Scientist: The target is a GRAM domain-containing protein from Eubacteriales: MEEKIIMQGIANRVKSTFNVQNGYGILTNQRFIYSKHSLAKIALIGVLVNLTKGDYEFDIPLSEIKEITRGKQGISKNVLVITKKNDETFKFAVTKYIEWEIAFKNLLLNS

The starting design is a 69-residue minibinder: NEKMKKKLQKIVKTIAQIVYLLIDLLEKSEDSENAKIIEKAIAILSDINQFLYKFLRRVFGKPDGDVDD

Co-folded model of the target and the binder:
């Protein structure tokens, strides 16, 4: 019932080779949330209190995720690639790619 | 006109690459003050990249070699 934050950090959306959007990624026990704003204060309490639909750009429920893979963009190998079950893909330049992968895989294996 | 298009494309692509390098630098930063500065630089350069990309796209169309998600 209660949605909890598992991991969060900078996640710049790779929209194309020439187009990168500043952003922040939040992985919960239910979904991955992409926001243009840092939500670091919410992480201090470990729950998603006061988050409304207008506070973020979109989310991807864990149930809709087919796989997590590592991509590249230019010289960077820290690209989190989320592939949905409908084959739609989203790419995010992140820090600590391995930590994101472990967190996603643990959640997807336990779901 | 063609020369200007290529220069703008290179500028926009280079800014995007700098953002990716700054993200890598942020990962390795152990100083919280330096990390805050790097985060701000990432945000500013990403905004400039998006602004110039929109301008490039409006005036010259889809950049050569651009690969969409």

How does it sit?

Colleague: Structures and outcomes here are all computed, with no binding measured. The binder's first helix lies across target strand residues, including Val14, Val20 and Ala93, and neighbouring loops. Its second helix hydrogen-bonds to target Asn12 and Asn19. Both helices and the tail meet target Phe18, in a loop.

Scientist: The first trial swaps binder Val67 to Ser, where the tail grazes target Lys15, Ser16 and Thr17. Explain what that does to binding.

Colleague: It leaves predicted binding about unchanged, so the parent sequence, our best so far, stays. Ser67 only brushes target Lys15 and Ser16, and the tail loses two hydrogen bonds at no evident cost.

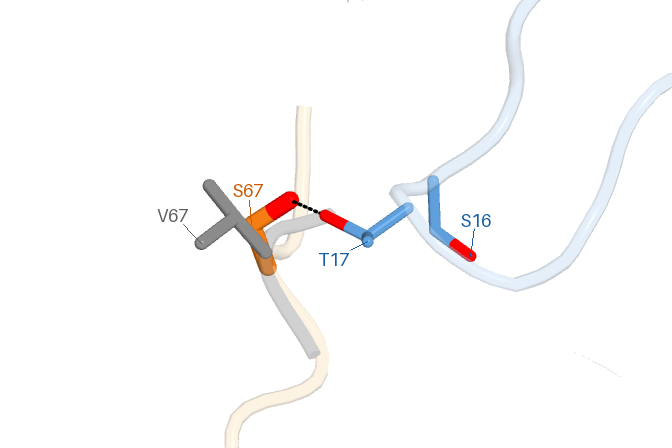
Binder Val67 to Ser near target Ser16 and Thr17, with the old side chain gray, the new orange and target residues blue. Throughout, dashed lines are the polar contacts of just the one model drawn; the text counts only contacts that most of the models share.

Scientist: Next come binder Tyr20 to His, Ser46 to Asn and Gly65 to Leu. Tyr20 contacts target Val14, Val20, Gln73 and Ala93; Ser46 hydrogen-bonds to target Asn12; Gly65 skims target Thr17 and Phe18. Do these disrupt association?

Colleague: Yes, predicted association suffers, and the swaps are dropped. The binder cannot be placed reliably, so contacts cannot identify the cause.

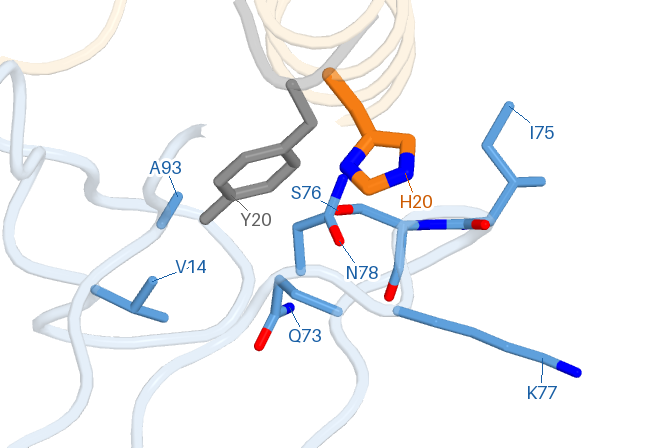
Binder Tyr20 to His, overlaid on the earlier pose, near target Val14, Gln73 and Ala93.

Scientist: Where does binder Tyr20 to Leu alone, at that same first-helix site, land relative to the parent sequence?

Colleague: Above it in the predictions, and it is kept. Leu20 touches just target Val20 and Gln73, while binder Ala16 gains target Phe18. A smaller, nonpolar side chain may let the helix settle better.

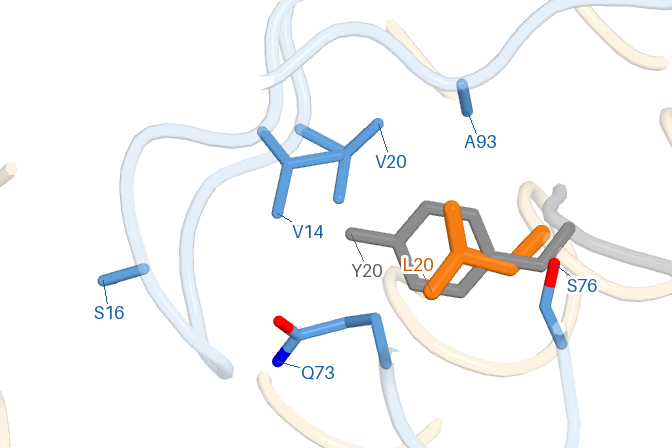
Binder Tyr20 to Leu near target Val14, Val20, Gln73 and Ala93.

Scientist: Suppose the binder's first helix takes Val12 to Ala, Ile15 to Leu and Ala16 to Val. Val12 touches target Phe18, Ala16 touches target Phe18 and Val20, and Ile15 has no stable partner. What happens to binding?

Colleague: Predicted binding increases, and all three carry forward. Val16 spans target Thr17 through Val20, Ala12 retains its contact, and Leu15 makes none. Valine plausibly fills space against that stretch, though no swap is isolated.

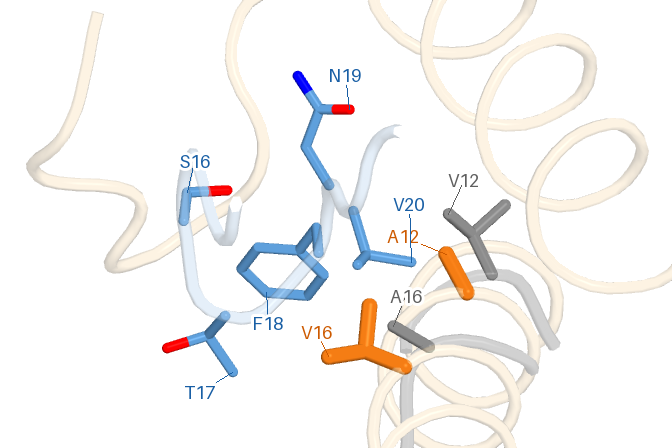
Binder Ala16 to Val and Val12 to Ala beside target Ser16 through Val20.

Scientist: Explain the effect of returning that binder Val16 to Ala together with Pro63 to Ala, where the tail rests on target Phe18.

Colleague: The pair greatly impairs predicted binding and is discarded. No dependable pose emerges. Both swaps trim side chains around target Phe18, which may explain it, but their shares are unknown.

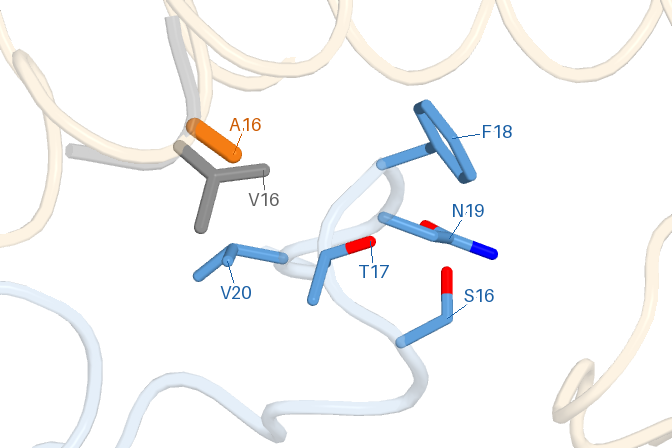
Binder Val16 to Ala beside target Ser16 through Val20.

Scientist: Do binder Gln17 to Asn and Val67 to Asp disrupt association? Neither old residue now touches the target consistently.

Colleague: No, predicted association is promoted, and both stay. Asn17 grazes target Gln73 and Gly74, and Asp67 grazes target Lys15 and Ser16. Binder Leu20 gains target Val14 and Ala93, and binder Asp68 hydrogen-bonds to target Asn19. Negative charge near the lysine might help, though either swap could be responsible.

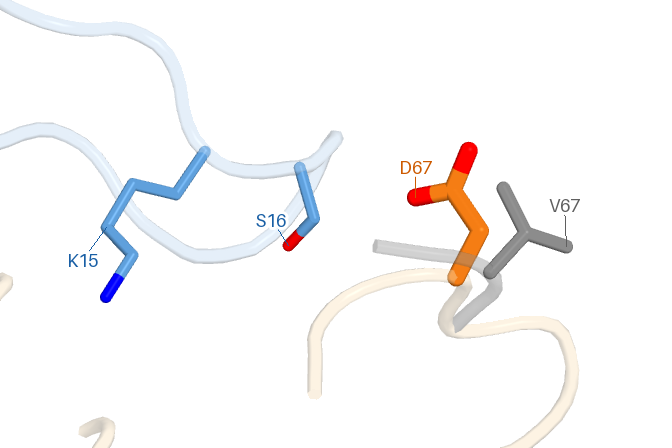
Binder Val67 to Asp near target Lys15 and Ser16.

Scientist: Take binder Lys13 to Phe, Val19 to Ile and Asn49 to Tyr. Lys13 lies against target Phe18, Val19 against target Val20, and Asn49 hydrogen-bonds to the backbone of both. Where does this variant land?

Colleague: Far below the parent sequence in the predictions, so it is dropped. Its placement is uncertain. All three side chains grow, possibly crowding a close fit.

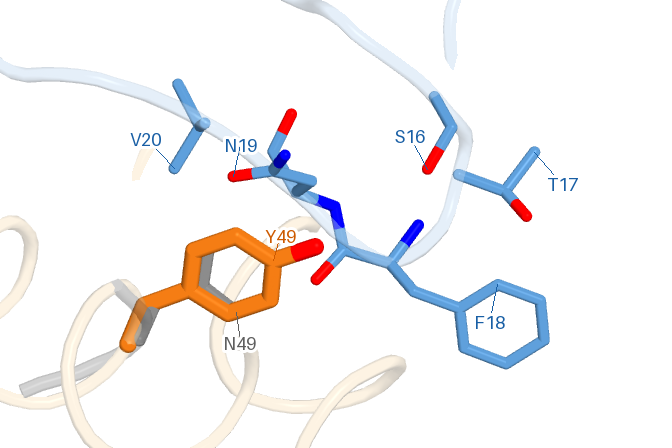
Binder Asn49 to Tyr, overlaid on the earlier pose, near target Phe18 and Val20.

Scientist: What happens with Glu39 to Arg and Leu56 to Ile in the binder's second helix? Glu39 touches target Ile10, while Leu56 has no lasting contact.

Colleague: Predicted binding increases, and both join the parent sequence. Neither new residue holds a target contact, but binder Leu26 and Ile42 now meet target Ile10. Nonpolar neighbours may suit that isoleucine better than glutamate does, although the swaps are not separated.

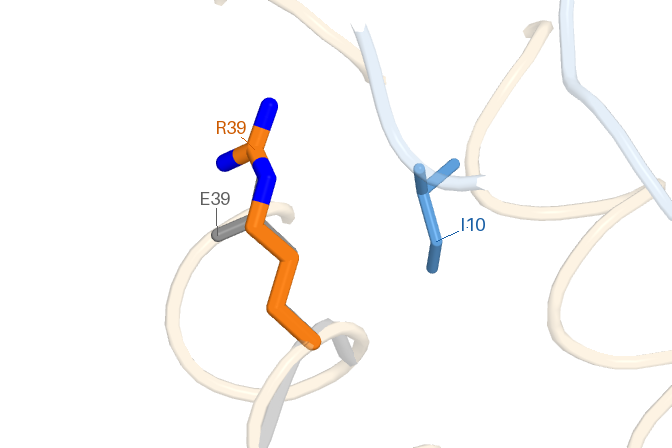
Binder Glu39 to Arg near target Ile10.

Scientist: Explain what binder Gln9 to Glu and Ser46 to Tyr do. Gln9 leans on target Phe18; Ser46 hydrogen-bonds to target Asn12 and touches target Asn22.

Colleague: They sharply impair predicted binding and are not kept. Glu9 hardly reaches target Phe18. Tyr46 lies on target Val20, Gln21 and Asn22 without serine's hydrogen bond, and binder Leu26 and Ile42 lose target Ile10. The ring may wedge the helices off the target, though the new charge could also matter.

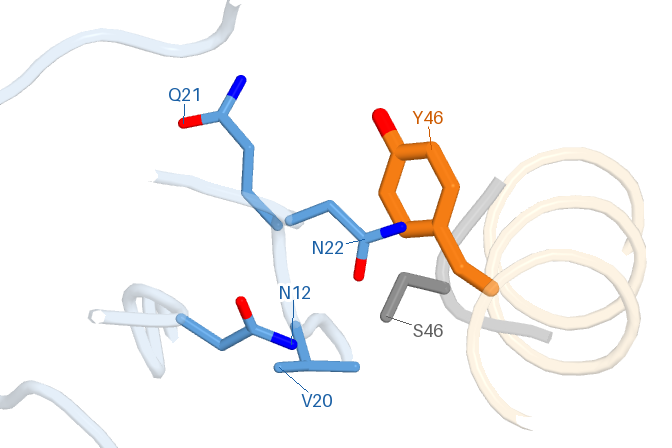
Binder Ser46 to Tyr near target Asn12, Val20, Gln21 and Asn22.

Scientist: Do binder Asn49 to Ser, Val59 to Asn and Asp68 to Ser disrupt association? Asn49 has its bonds to the target backbone, Val59 has no regular partner, and Asp68 forms a salt bridge with target Lys15 and a hydrogen bond with target Asn19.

Colleague: No, predicted association is essentially unaffected, and the parent sequence stands. Ser49 keeps the backbone bond to target Val20, which may suffice. Ser68 only skims target Lys15 and Ser16.

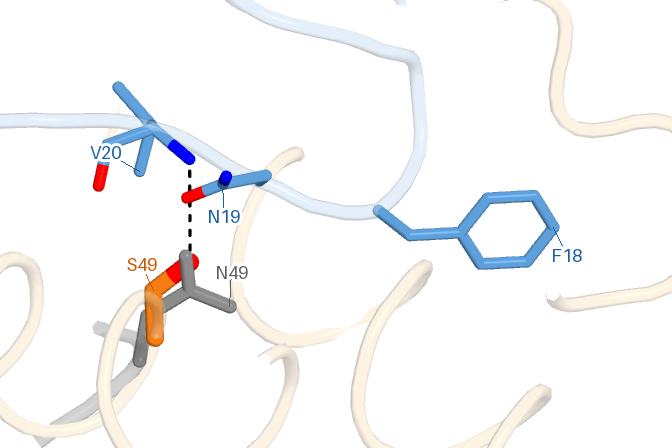
Binder Asn49 to Ser near target Phe18, Asn19 and Val20.

Scientist: Where does binder Asn49 to Tyr land alone, replacing the amide bonded to target Phe18 and Val20?

Colleague: Far below the parent sequence, as modelled, and it is discarded. There is no trustworthy pose, but a ring probably cannot fit so near the target backbone. This swap could by itself account for the earlier triple containing it.

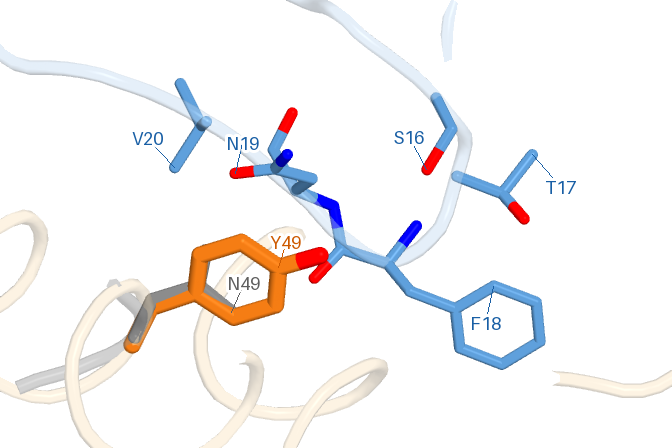
Binder Asn49 to Tyr, superimposed on the earlier pose, beside target Ser16 through Val20.

Scientist: Suppose binder Glu2 to Gln, at a position without stable contact, accompanies Asn49 to Ser and Asp68 to Ser at the backbone and salt-bridge sites. What happens?

Colleague: Predicted binding stays put, as does the parent sequence. Gln2 finds no partner, and Ser49 again bonds to target Val20.

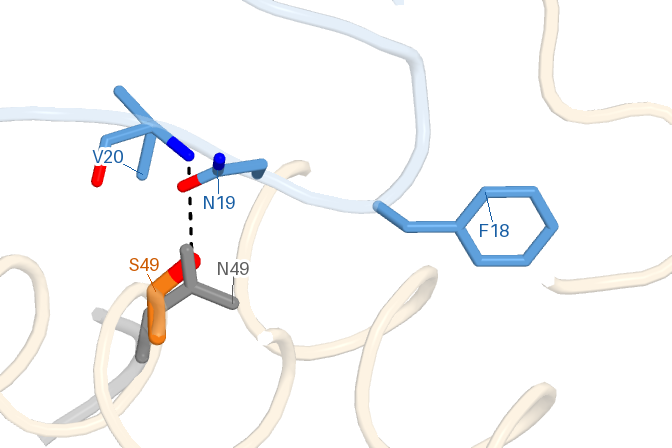
Binder Asn49 to Ser beside target Phe18 through Val20.

Scientist: Explain what binder Asp68 to Ser does alone, replacing the partner of target Lys15 and Asn19.

Colleague: It leaves computed binding about unchanged and is not adopted. Serine merely brushes target Lys15 and Ser16, so the salt bridge seems dispensable, perhaps because water competes for those charges.

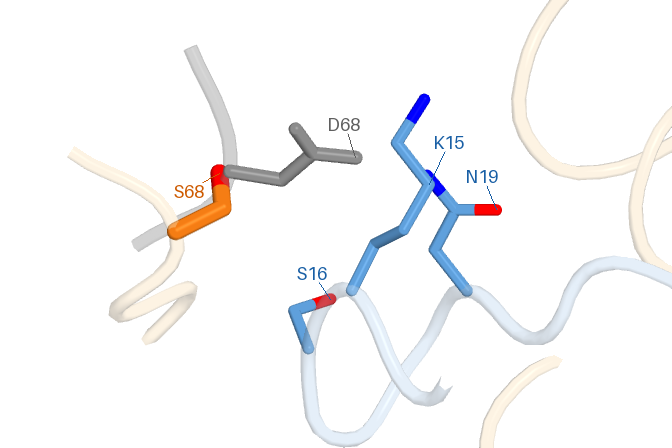
Binder Asp68 to Ser near target Lys15, Ser16 and Asn19.

Scientist: Does pairing just binder Asn49 to Ser with Asp68 to Ser, at those same backbone and lysine contacts, disrupt association?

Colleague: No, modelled association is much the same, and the parent sequence remains. Ser49 bonds to target Val20. Binder Gln50 loses its bonds to target Asn19 and Val20, while binder Glu27 gains one to the backbone of target Lys96, possibly compensating.

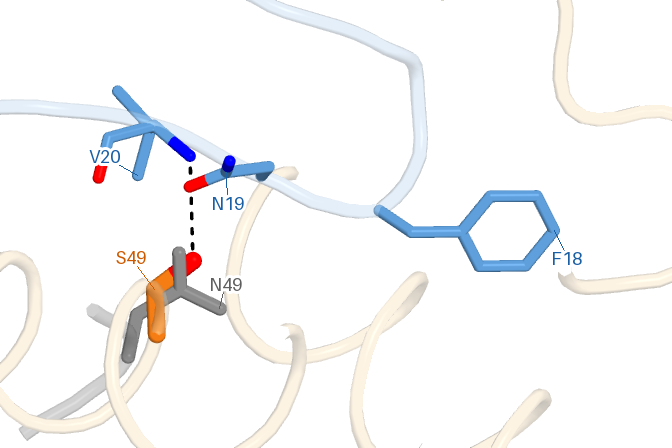
Binder Asn49 to Ser with target Phe18, Asn19 and Val20.

Scientist: Where does binder Phe60 to Tyr land? This second-helix residue has no persistent target contact.

Colleague: On par in the predictions, so it is not kept. Tyr60 makes no steady contact either, which probably leaves its hydroxyl little to offer.

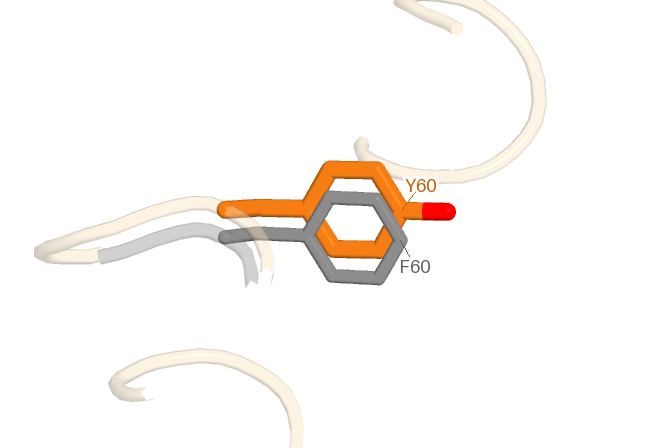
Binder Phe60 to Tyr, with no target residue near enough to draw.

Scientist: What happens with binder Glu33 to Lys and Asp68 to Ser? Glu33 has no stable target partner, while Asp68 pairs with target Lys15.

Colleague: Predicted binding stays put, and neither carries forward. Lys33 remains out of steady contact, likely making the charge reversal harmless, and Ser68 again grazes target Lys15 and Ser16.

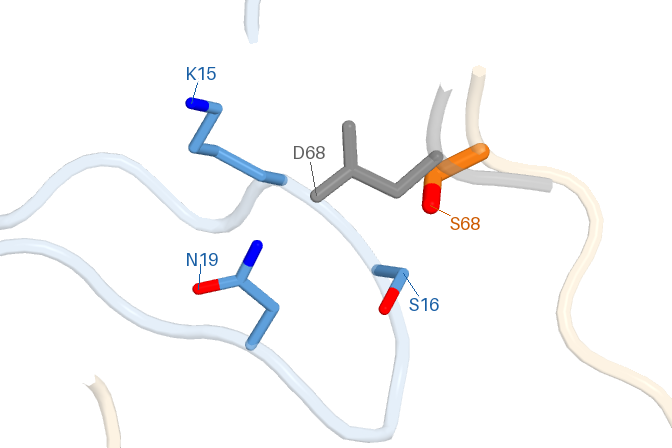
Binder Asp68 to Ser beside target Lys15, Ser16 and Asn19.

Scientist: Which design is best overall?

Colleague: The one carrying Val12 to Ala, Ile15 to Leu, Ala16 to Val, Gln17 to Asn, Tyr20 to Leu, Glu39 to Arg, Leu56 to Ile and Val67 to Asp. It is predicted to be far better than the start, with a confidently modelled interface: NEKMKKKLQKIAKTLVNIVLLLIDLLEKSEDSENAKIIRKAIAILSDINQFLYKFIRRVFGKPDGDDDD

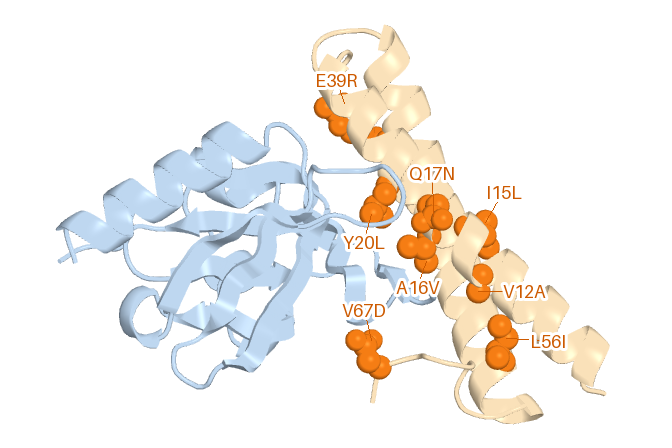
The final complex, with the target pale blue, the binder pale orange and changed side chains as orange spheres.

Scientist: What does this target want from a binder?

Colleague: The predictions favor moderately sized nonpolar side chains on the first helix: Val16 against target Thr17 through Val20, and Leu20 against target Val14 and Ala93. Only the leucine's benefit is isolated. Binder Leu26 and Ile42 cover target Ile10, while binder Gln9, Ala12, Lys13, Tyr53 and Pro63 surround target Phe18.

Polar partners complete the modelled interface: binder Asn17 with target Gln73, binder Asp24 and Glu27 with target Asn78, and binder Ser46 with target Asn12. Binder position 49 suits a small hydrogen-bonding residue, Asn or Ser, whereas the tail's salt bridge appears optional.

The predictions argue against tyrosine at binder position 49. Less certainly, since those swaps come in groups, they also discourage enlarging binder Ser46 or trimming binder Val16 and Pro63 together.